Antibody variants against ribosome-binding factor A

The target was ribosome-binding factor A from Prochlorococcus marinus: MPNNFRLAKVSSLLKKEITLILQNDLENDLIRDYFVNISKIDLSGDLQHCKIYITSTAKETVRKEIVANLNTAKSFIRNNLGKRIEMRRVPEIIFKEDIVLDKGLSVLKLLDELKNKHQDKNYEDKDANS

The starting antibody Fv, numbered sequentially along each chain, was: VH: QVQLQESGPGLVKPSETLSLTCTVSGFSVSNYFYHWVRQAPGKGLEWLGVITPSLTPHYNTPFTSRLTISVDTSKNQFSLKLSSVTAADTAVYYCARHDTGNLTHWGQGTLVTVSS VL: EIVLTQSPDFQSVTPKEKVTITCRASQSVSLGLHWYQQKPDQSPKLLIKHASTLLSGIPSRFSGSGSGTDFTLTINSLEAEDAATYYCQQNKNNQRTFGQGTKLEIK

Here is the predicted structure of the unmutated complex.
């Protein structure tokens, strides 16, 4: 099997099993009250390091506390993951905010602002000629 | 409405096994985290353990060798067994369900006395 | 293991006074600290979750604050019905612990 296919298959399995652990095995009030979800994972090519990106209904400051809290539970999550999957070595995990979505929305807003500035500048030039 | 009710013998002899059942009405037992908490007379609350929706128990560390928590979905009940009891295990035993915001649903509690 | 230490253990208070109860955790629990009230011969009742979120039906005179290791429960105008024992509680890594309790009595 190609390495890209294997990486994608392992990534999908990890996302599924970590999601189940967060829902059914880790009793965490922040996760349940703020509807924490895994938006994506980033598994290294050697399968030894896994970044887990999360979203929630929480505002940014509470979201940071949720991520910090999840990272204190890394050993618990890794141990449960080891019981669920057949891998020689369970990857090291780290939880992160999915700031790509937030930055994407900010970038879109900035692009709209820049587009409006370019249109305003072009409009001013055209009005000055006319 | 969710209601939780503890049941079982009120008197247990030393070295025997304390066995309690919590009956759940209003909701299925299979989709929630269910807890046992106890309180010795005149003392504070002591968490004993939880059973998760995946039927995986987690116990308070001092109790890991003596405590079993299990679920009977056909009877909508979950149970506590505490082996090798002593007088120190005399307490009011509560069952509780985790909901949004922590342990919001509690039974009324049942006193278990460990005595010869 | 996370130990929660409450202060004071006991307090006798006059109605309408402000009461403050503290809870200190031996390790950070972030916002994962909760407050329960237990009246004599009753089951515990959850008052406040995540340090400061008041549950529905709990009087607004109750409030909570803190994060990390230091937390406070405040009753801004004590009423006679508030005579009870109060417990803080955390559940990091599926290991719940309670504080030792703070008993409030009314003069």
């Amino acid at each position: 099997m190609p390495n890209n296919f294997r990486l994608a298959k392992v990534s999908s399995l990890l996302k599924k099993e970590i999601t189940l652990i967060l829902q059914n095995d880790l009793e965490n009030d922040l996760i349940r009250d703020y509807f924490v979800n895994i938006s994506k994972i980033d598994l290294s090519g050697d399968l030894q390091h896994c970044k887990i990106y999360i979203t929630s209904t929480a505002k940014e400051t509470v979201r940071k506390e949720i991520v910090a809290n999840l990272n204190t539970a890394k050993s618990f999550i890794r141990n449960n993951l080891g019981k669920r999957i057949e891998m020689r070595r369970v990857p090291e995990i780290i939880f992160k905010e999915d700031i790509v979505l937030d930055k994407g929305l900010s970038v879109l807003k900035l692009l709209d602002e820049l587009k409006n500035k370019h249109q305003d500048k072009n409009y001013e030039d055209k009005d000055a000629n006319s | 409405q969710v209601q939780l009710q503890e049941s079982g013998p009120g008197l247990v002899k030393p070295s025997e096994t304390l066995s309690l059942t919590c009956t759940v009405s209003g909701f299925s037992v299979s989709n929630y985290f269910y807890h046992w908490v106890r309180q010795a007379p005149g003392k504070g609350l002591e968490w004993l353990g939880v059973i998760t929706p995946s039927l995986t128990p987690h116990y308070n560390t001092p109790f890991t060798s003596r405590l079993t928590i299990s679920v009977d979905t056909s009877k909508n009940q979950f149970s506590l067994k505490l082996s090798s009891v002593t007088a120190a295990d005399t307490a009011v035993y509560y069952c509780a369900r985790h909901d949004t915001g922590n342990l919001t649903h509690w039974g009324q509690g049942t006193l278990v006395t460990v005595s010869s | 293991e996370i130990v929660l230490t409450q202060s004071p253990d006991f307090q006798s208070v006059t109605p309408k006074e402000k009461v403050t109860i503290t809870c200190r955790a031996s390790q950070s629990v972030s916002l994962g600290l909760h407050w329960y009230q237990q009246k004599p011969d009753q089951s515990p009742k959850l008052l406040i979750k995540h340090a400061s979120t008041l549950l529905s039906g709990i009087p607004s005179r109750f409030s909570g604050s803190g994060s990390g290791t230091d937390f406070t429960l405040t009753i801004n105008s004590l009423e006679a019905e508030d005579a009870a024992t109060y417990y803080c509680q955390q559940n990091k890594n599926n290991q719940r612990t309670f504080g030792q309790g703070t008993k409030l009595e009314i003069k």

Every structure and binding outcome described here was predicted rather than measured.

The first round, H:S54N in CDR-H2, left predicted binding about the same (H: and L: mark the antibody's heavy and light chains; target residues have no prefix). Asparagine kept serine's hydrogen bond to D25 and also rested against that residue, so either small polar side chain seemed adequate. The starting design remained the baseline.

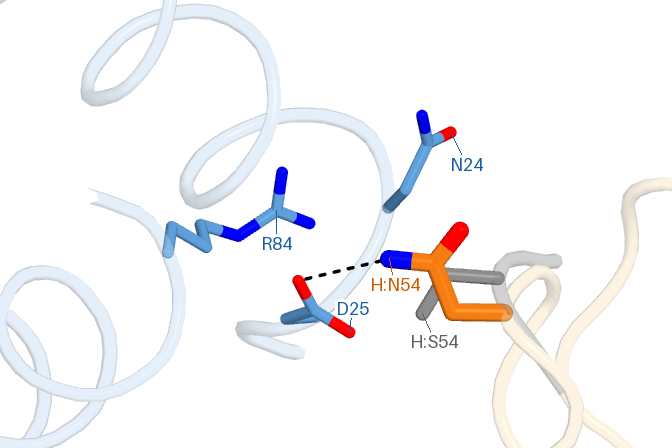
H:S54N is shown near N24, D25 and R84, with the old side chain gray, the new one orange and target residues blue. In every panel, a dashed line is a polar contact in that particular model; the text goes by what most predictions agree on, which may be fewer bonds.

Round two paired L:H50W with L:N94W and underperformed badly in silico. L:H50 had hydrogen-bonded to D33 and the D29 backbone, and L:N94 to the backbone of D25 and E27. The variant could not be placed reliably. Bulky tryptophan plausibly disrupted these polar contacts, though neither mutation was tested alone.

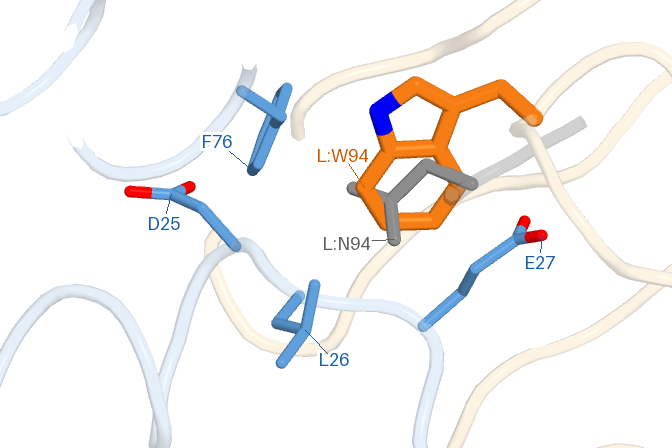
L:N94W is shown with D25, L26, E27 and F76.

In round three, L:L31K and L:H50R were predicted to impair binding severely. Leucine had lain against E65, and histidine against D29, L30 and D33. Positive charges might seem suited to such acidic neighbors, but salt bridges also require the right geometry, and no dependable binding arrangement emerged.

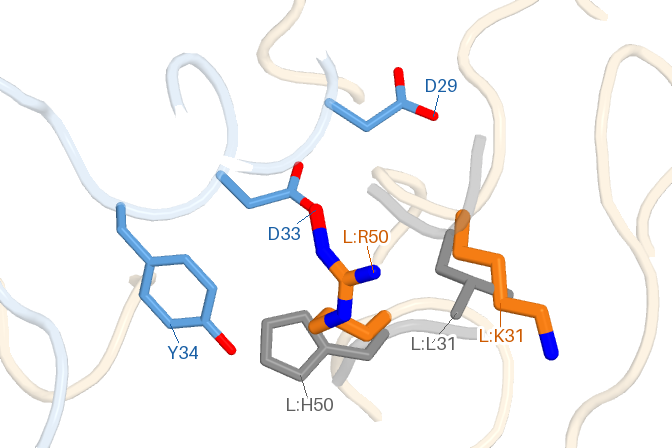
L:H50R and L:L31K appear with D29, D33 and Y34, the old binder overlaid on the new pose.

Round four combined H:H98D with L:S30Y and came out behind in the prediction. H:H98 had touched E27 and hydrogen-bonded to D29, while L:S30 had bonded to E65. Aspartate may have been repelled by the two acids, but the new pose was uncertain and tyrosine could also have contributed.

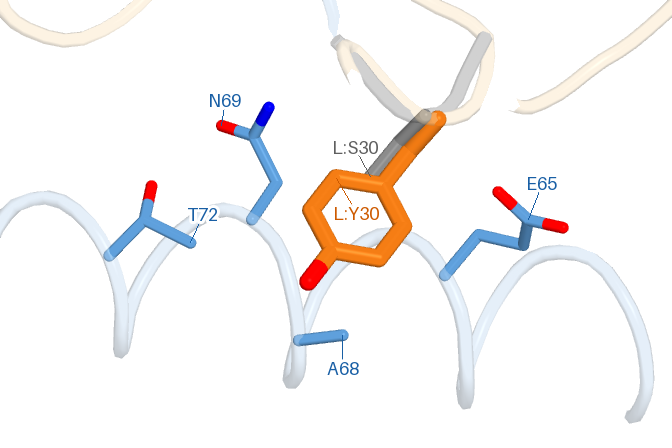
L:S30Y is shown with E65, A68, N69 and T72.

The predicted effect of H:T52K, in round five, was strongly negative. This CDR-H2 threonine had hydrogen-bonded to the N24 backbone. With lysine the model settled on no trustworthy pose, leaving the cause unresolved.

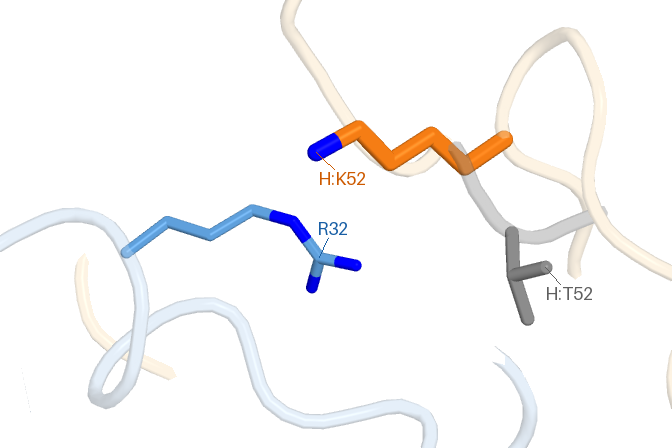
H:T52K appears with R32, the old binder overlaid on the new pose.

Round six, H:F33Y in CDR-H1, outperformed the baseline in silico. Phenylalanine had rested against N24, L26, E27 and R32. Tyrosine retained the R32 contact and hydrogen-bonded to the backbone of Q23 and L26, while H:S54 gained bonds to the N24 backbone. The added hydroxyl probably anchored the ring to exposed main chain, outweighing a lost bond between H:H35 and E27. This variant became the baseline.

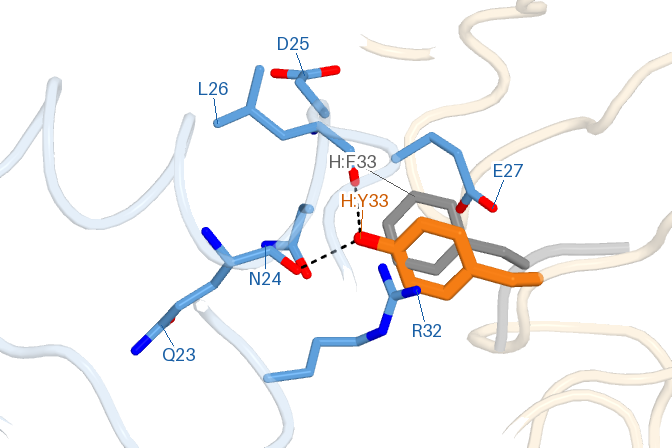
H:F33Y is shown with Q23 through E27 and R32.

With H:S54K and H:H58Y, the round-seven variant was less likely to bind, by the model. Lysine replaced serine's network with N24 and D25 by a bond to N24 alone. Tyrosine bonded to the backbone of both residues but gave up histidine's contact with F76. H:Y33 also lost its backbone bonds, suggesting that the pair unsettled neighboring interactions.

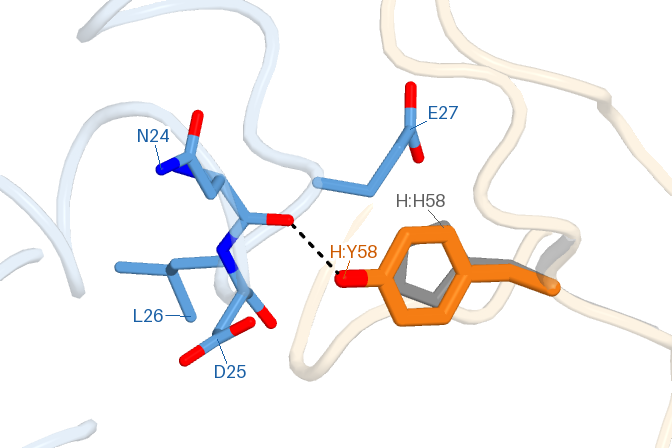
H:H58Y appears with N24 through E27, the old binder overlaid on the new pose.

Round eight, H:T52K with H:H58N, fell far behind in the prediction. Threonine had engaged N24 and D25, and histidine D25, E27 and F76. The new placement was too uncertain to interpret, so the effects of the two CDR-H2 mutations could not be separated.

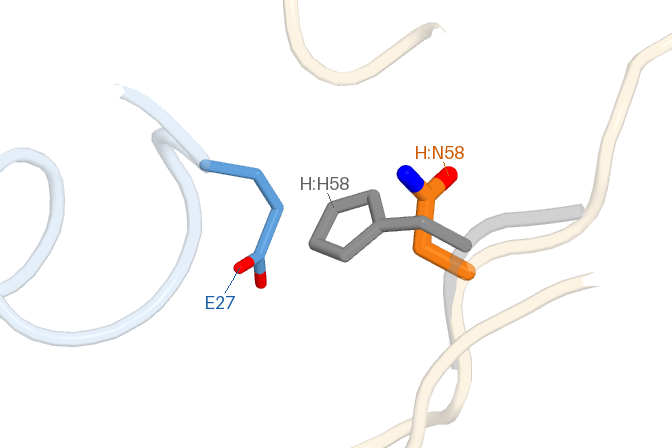
H:H58N appears with E27, the old binder overlaid on the new pose.

In round nine, H:H98I and L:T53E were predicted to improve binding. In the baseline, H:H98 had hydrogen-bonded to R32, which isoleucine only grazed. L:T53 had lacked a steady partner, whereas the longer glutamate reached from CDR-L2 to bond with Y34. That bond, or added contact of H:Y33 with L26 and E27, may have helped, but neither mutation could be credited alone. Both were carried forward.

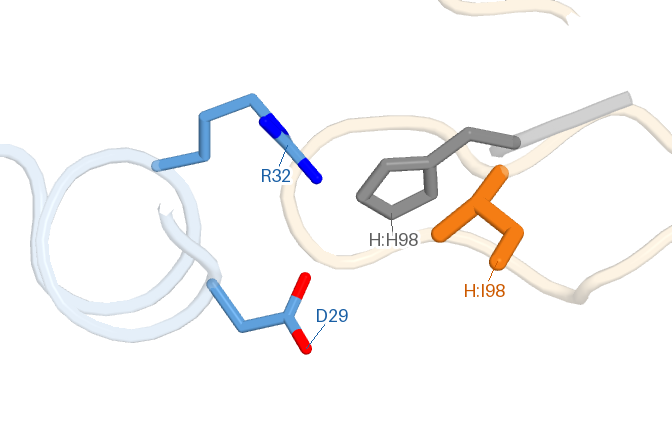
H:H98I is shown with D29 and R32.

Round ten returned to H:T52K, and the predicted effect was neutral. Lysine hydrogen-bonded to N24 in place of threonine's backbone bond, and H:Y33 switched from the backbone of Q23 and L26 to that of N24. The contrast with round five suggested that tolerance of lysine depended on the surrounding sequence. It was not retained.

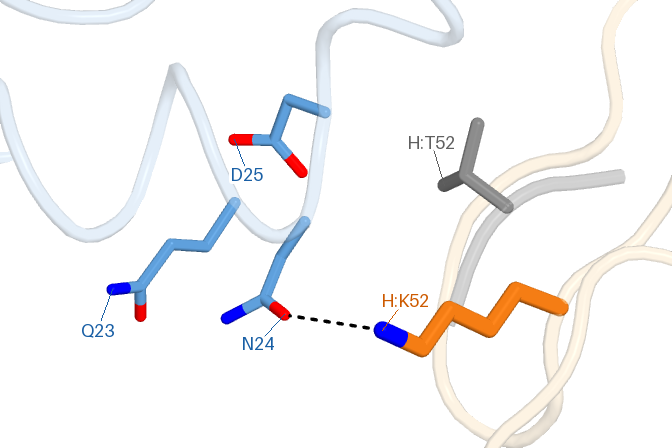
H:T52K is shown with Q23, N24 and D25.

L:N94S, in round eleven, underperformed in silico. Serine still touched E27 but lacked asparagine's hydrogen bond to its backbone. The shorter side chain probably could not span the gap from CDR-L3 to this target loop.

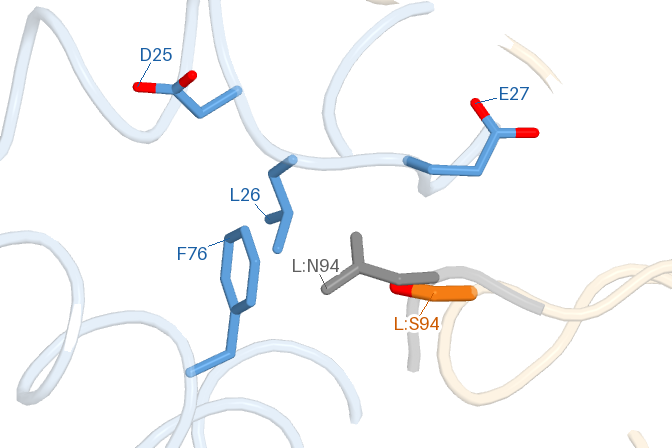
L:N94S is shown with D25, L26, E27 and F76.

Round twelve joined H:H35R to L:N93Q, making the design much less likely to bind, by the model. Where histidine had scarcely reached E27, arginine formed salt bridges with E27 and D29, but also approached the positive R32. Glutamine lost asparagine's bonds to T72 and the A73 backbone, and the pose shifted. The new salt bridges apparently could not offset these disturbances.

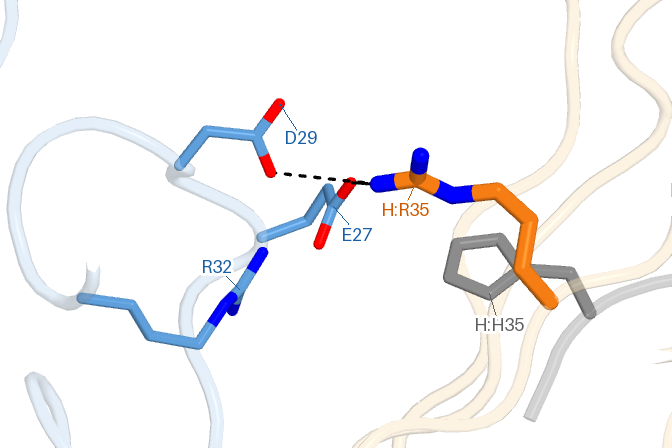
H:H35R is shown with E27, D29 and R32.

In round thirteen, H:H58L came out level in the prediction. Leucine gave up histidine's bond to the D25 backbone but stayed against F76, suggesting that nonpolar contact could suffice at this position. The baseline stood.

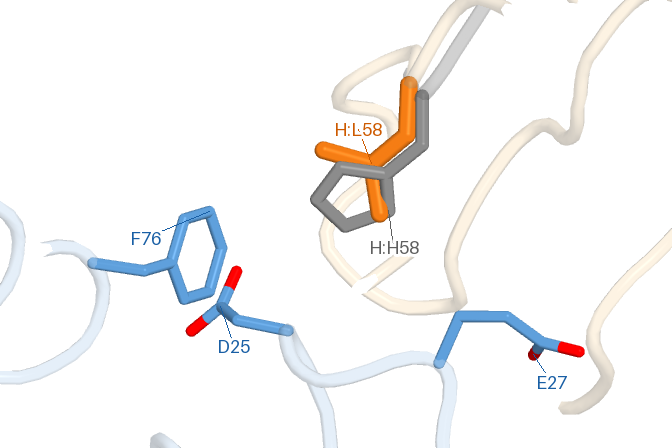
H:H58L is shown with D25, E27 and F76.

Round fourteen, H:Y33L, was predicted to impair binding. Leucine preserved contact with E27 and R32, but no longer touched L26 and had no hydroxyl to bond with the backbone of Q23 and L26. Together with the phenylalanine comparison, this implied that hydrophobic bulk supplied only part of tyrosine's value.

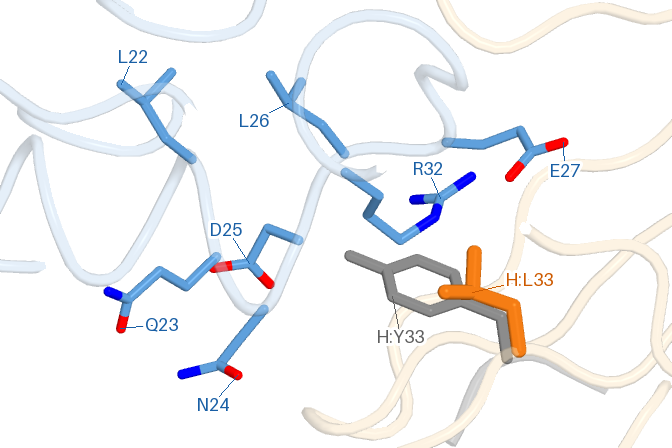
H:Y33L is shown with L22 through E27 and R32.

L:L31I, in round fifteen, made little predicted difference and was not kept. Leucine had leaned from CDR-L1 onto V62 and E65, and isoleucine additionally reached L30 and Y34. Either aliphatic shape seemed to suit this helical surface, with no evident reward for the wider contact.

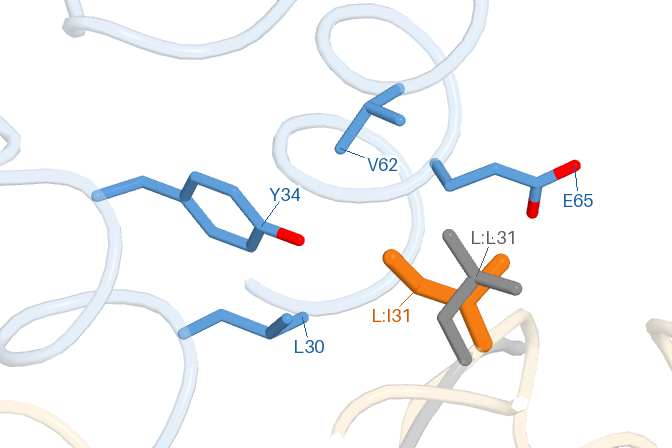
L:L31I is shown with L30, Y34, V62 and E65.

Round sixteen tested H:H58Y alone, and it came out slightly ahead in the prediction. Tyrosine lost the D25 backbone bond but kept contact with F76, which its larger aromatic ring may have suited better. Elsewhere, H:H35 regained its bond to E27. The mutation joined the baseline. This cast suspicion on H:S54K in round seven, although the background had since changed.

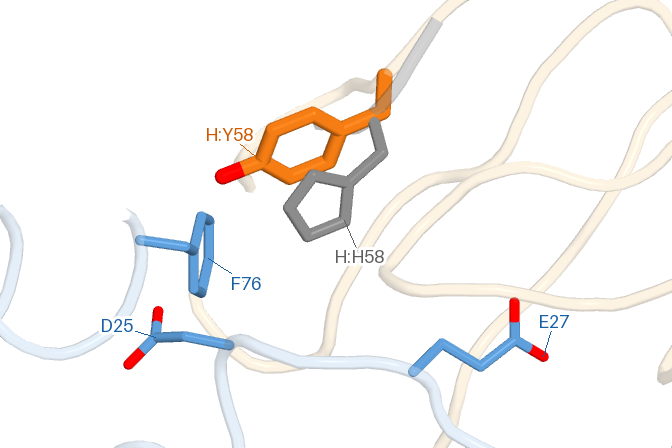
H:H58Y is shown with D25, E27 and F76.

In round seventeen, L:G32N roughly matched the baseline in silico and was not adopted. Glycine had made no consistent contact, whereas asparagine hydrogen-bonded to N28 and N69. L:N91 lost its bond to the E27 backbone, however, so gains and losses may have cancelled.

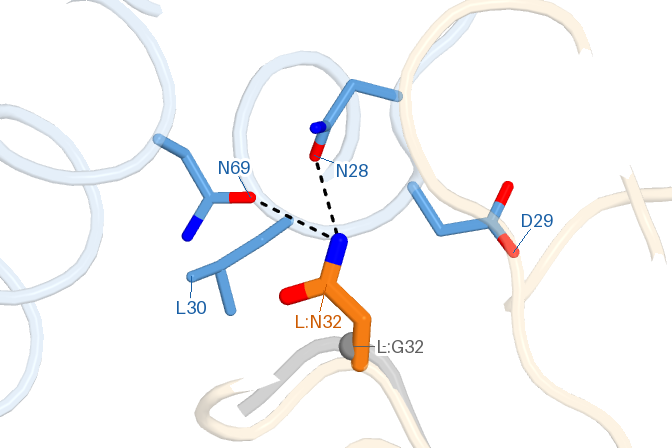
L:G32N is shown with N28, D29, L30 and N69.

Round eighteen, L:K92L, left predicted binding essentially unchanged. Lysine had rested on T72 without forming a salt bridge, and leucine merely brushed N69 and T72. The charge at this CDR-L3 position seemed dispensable, and the baseline stayed as it was.

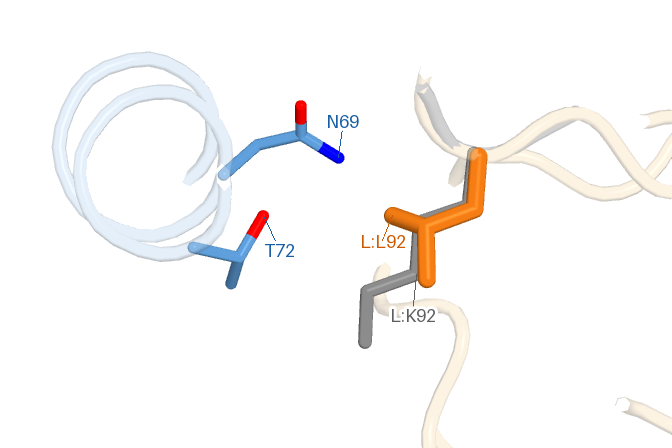
L:K92L is shown with N69 and T72.

The best design carried H:F33Y, H:H58Y, H:H98I and L:T53E, and far outperformed the start in silico.

Its sequence was: VH: QVQLQESGPGLVKPSETLSLTCTVSGFSVSNYYYHWVRQAPGKGLEWLGVITPSLTPYYNTPFTSRLTISVDTSKNQFSLKLSSVTAADTAVYYCARIDTGNLTHWGQGTLVTVSS VL: EIVLTQSPDFQSVTPKEKVTITCRASQSVSLGLHWYQQKPDQSPKLLIKHASELLSGIPSRFSGSGSGTDFTLTINSLEAEDAATYYCQQNKNNQRTFGQGTKLEIK

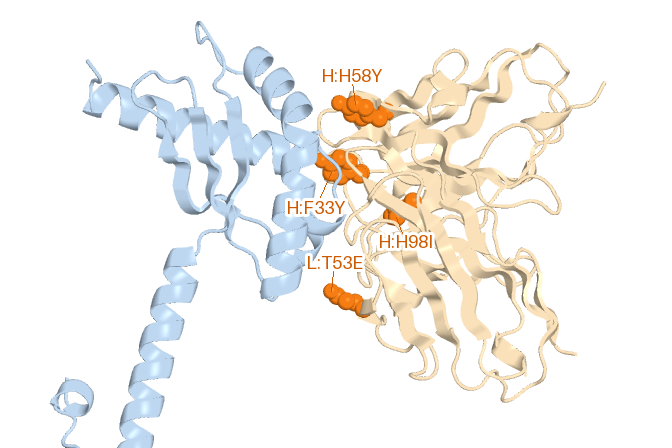
The final complex is shown with the target pale blue, the binder pale orange and side chains that differ from the start as orange spheres.

Overall, the predictions favored a binder that hydrogen-bonded to the target's backbone from Q23 to E27 and complemented the nearby acids. The clearest preferences were tyrosine at H:33 and asparagine at L:94, both apparently for their reach to the main chain. In the confidently modelled final interface, the small polar H:S54 engaged N24 and D25, L:R96 formed salt bridges with E27 and D29, and the histidines H:H35, L:H34 and L:H50 bonded to E27, D29 and D33, respectively. Around this polar center, the model slightly preferred tyrosine at H:58 against F76, accepted leucine or isoleucine at L:31, and favored glutamate at L:53, facing Y34, together with isoleucine at H:98.

The predictions argued against removing the hydroxyl at H:33 or shortening L:94, and lysine at H:52 was tolerated in only one background. They also disfavored combinations that put large residues at L:50, arginine at H:35, lysine at H:54 or aspartate at H:98, though none of these was tested alone. Extra contacts or positive charge did not in themselves improve predicted binding to this acidic surface.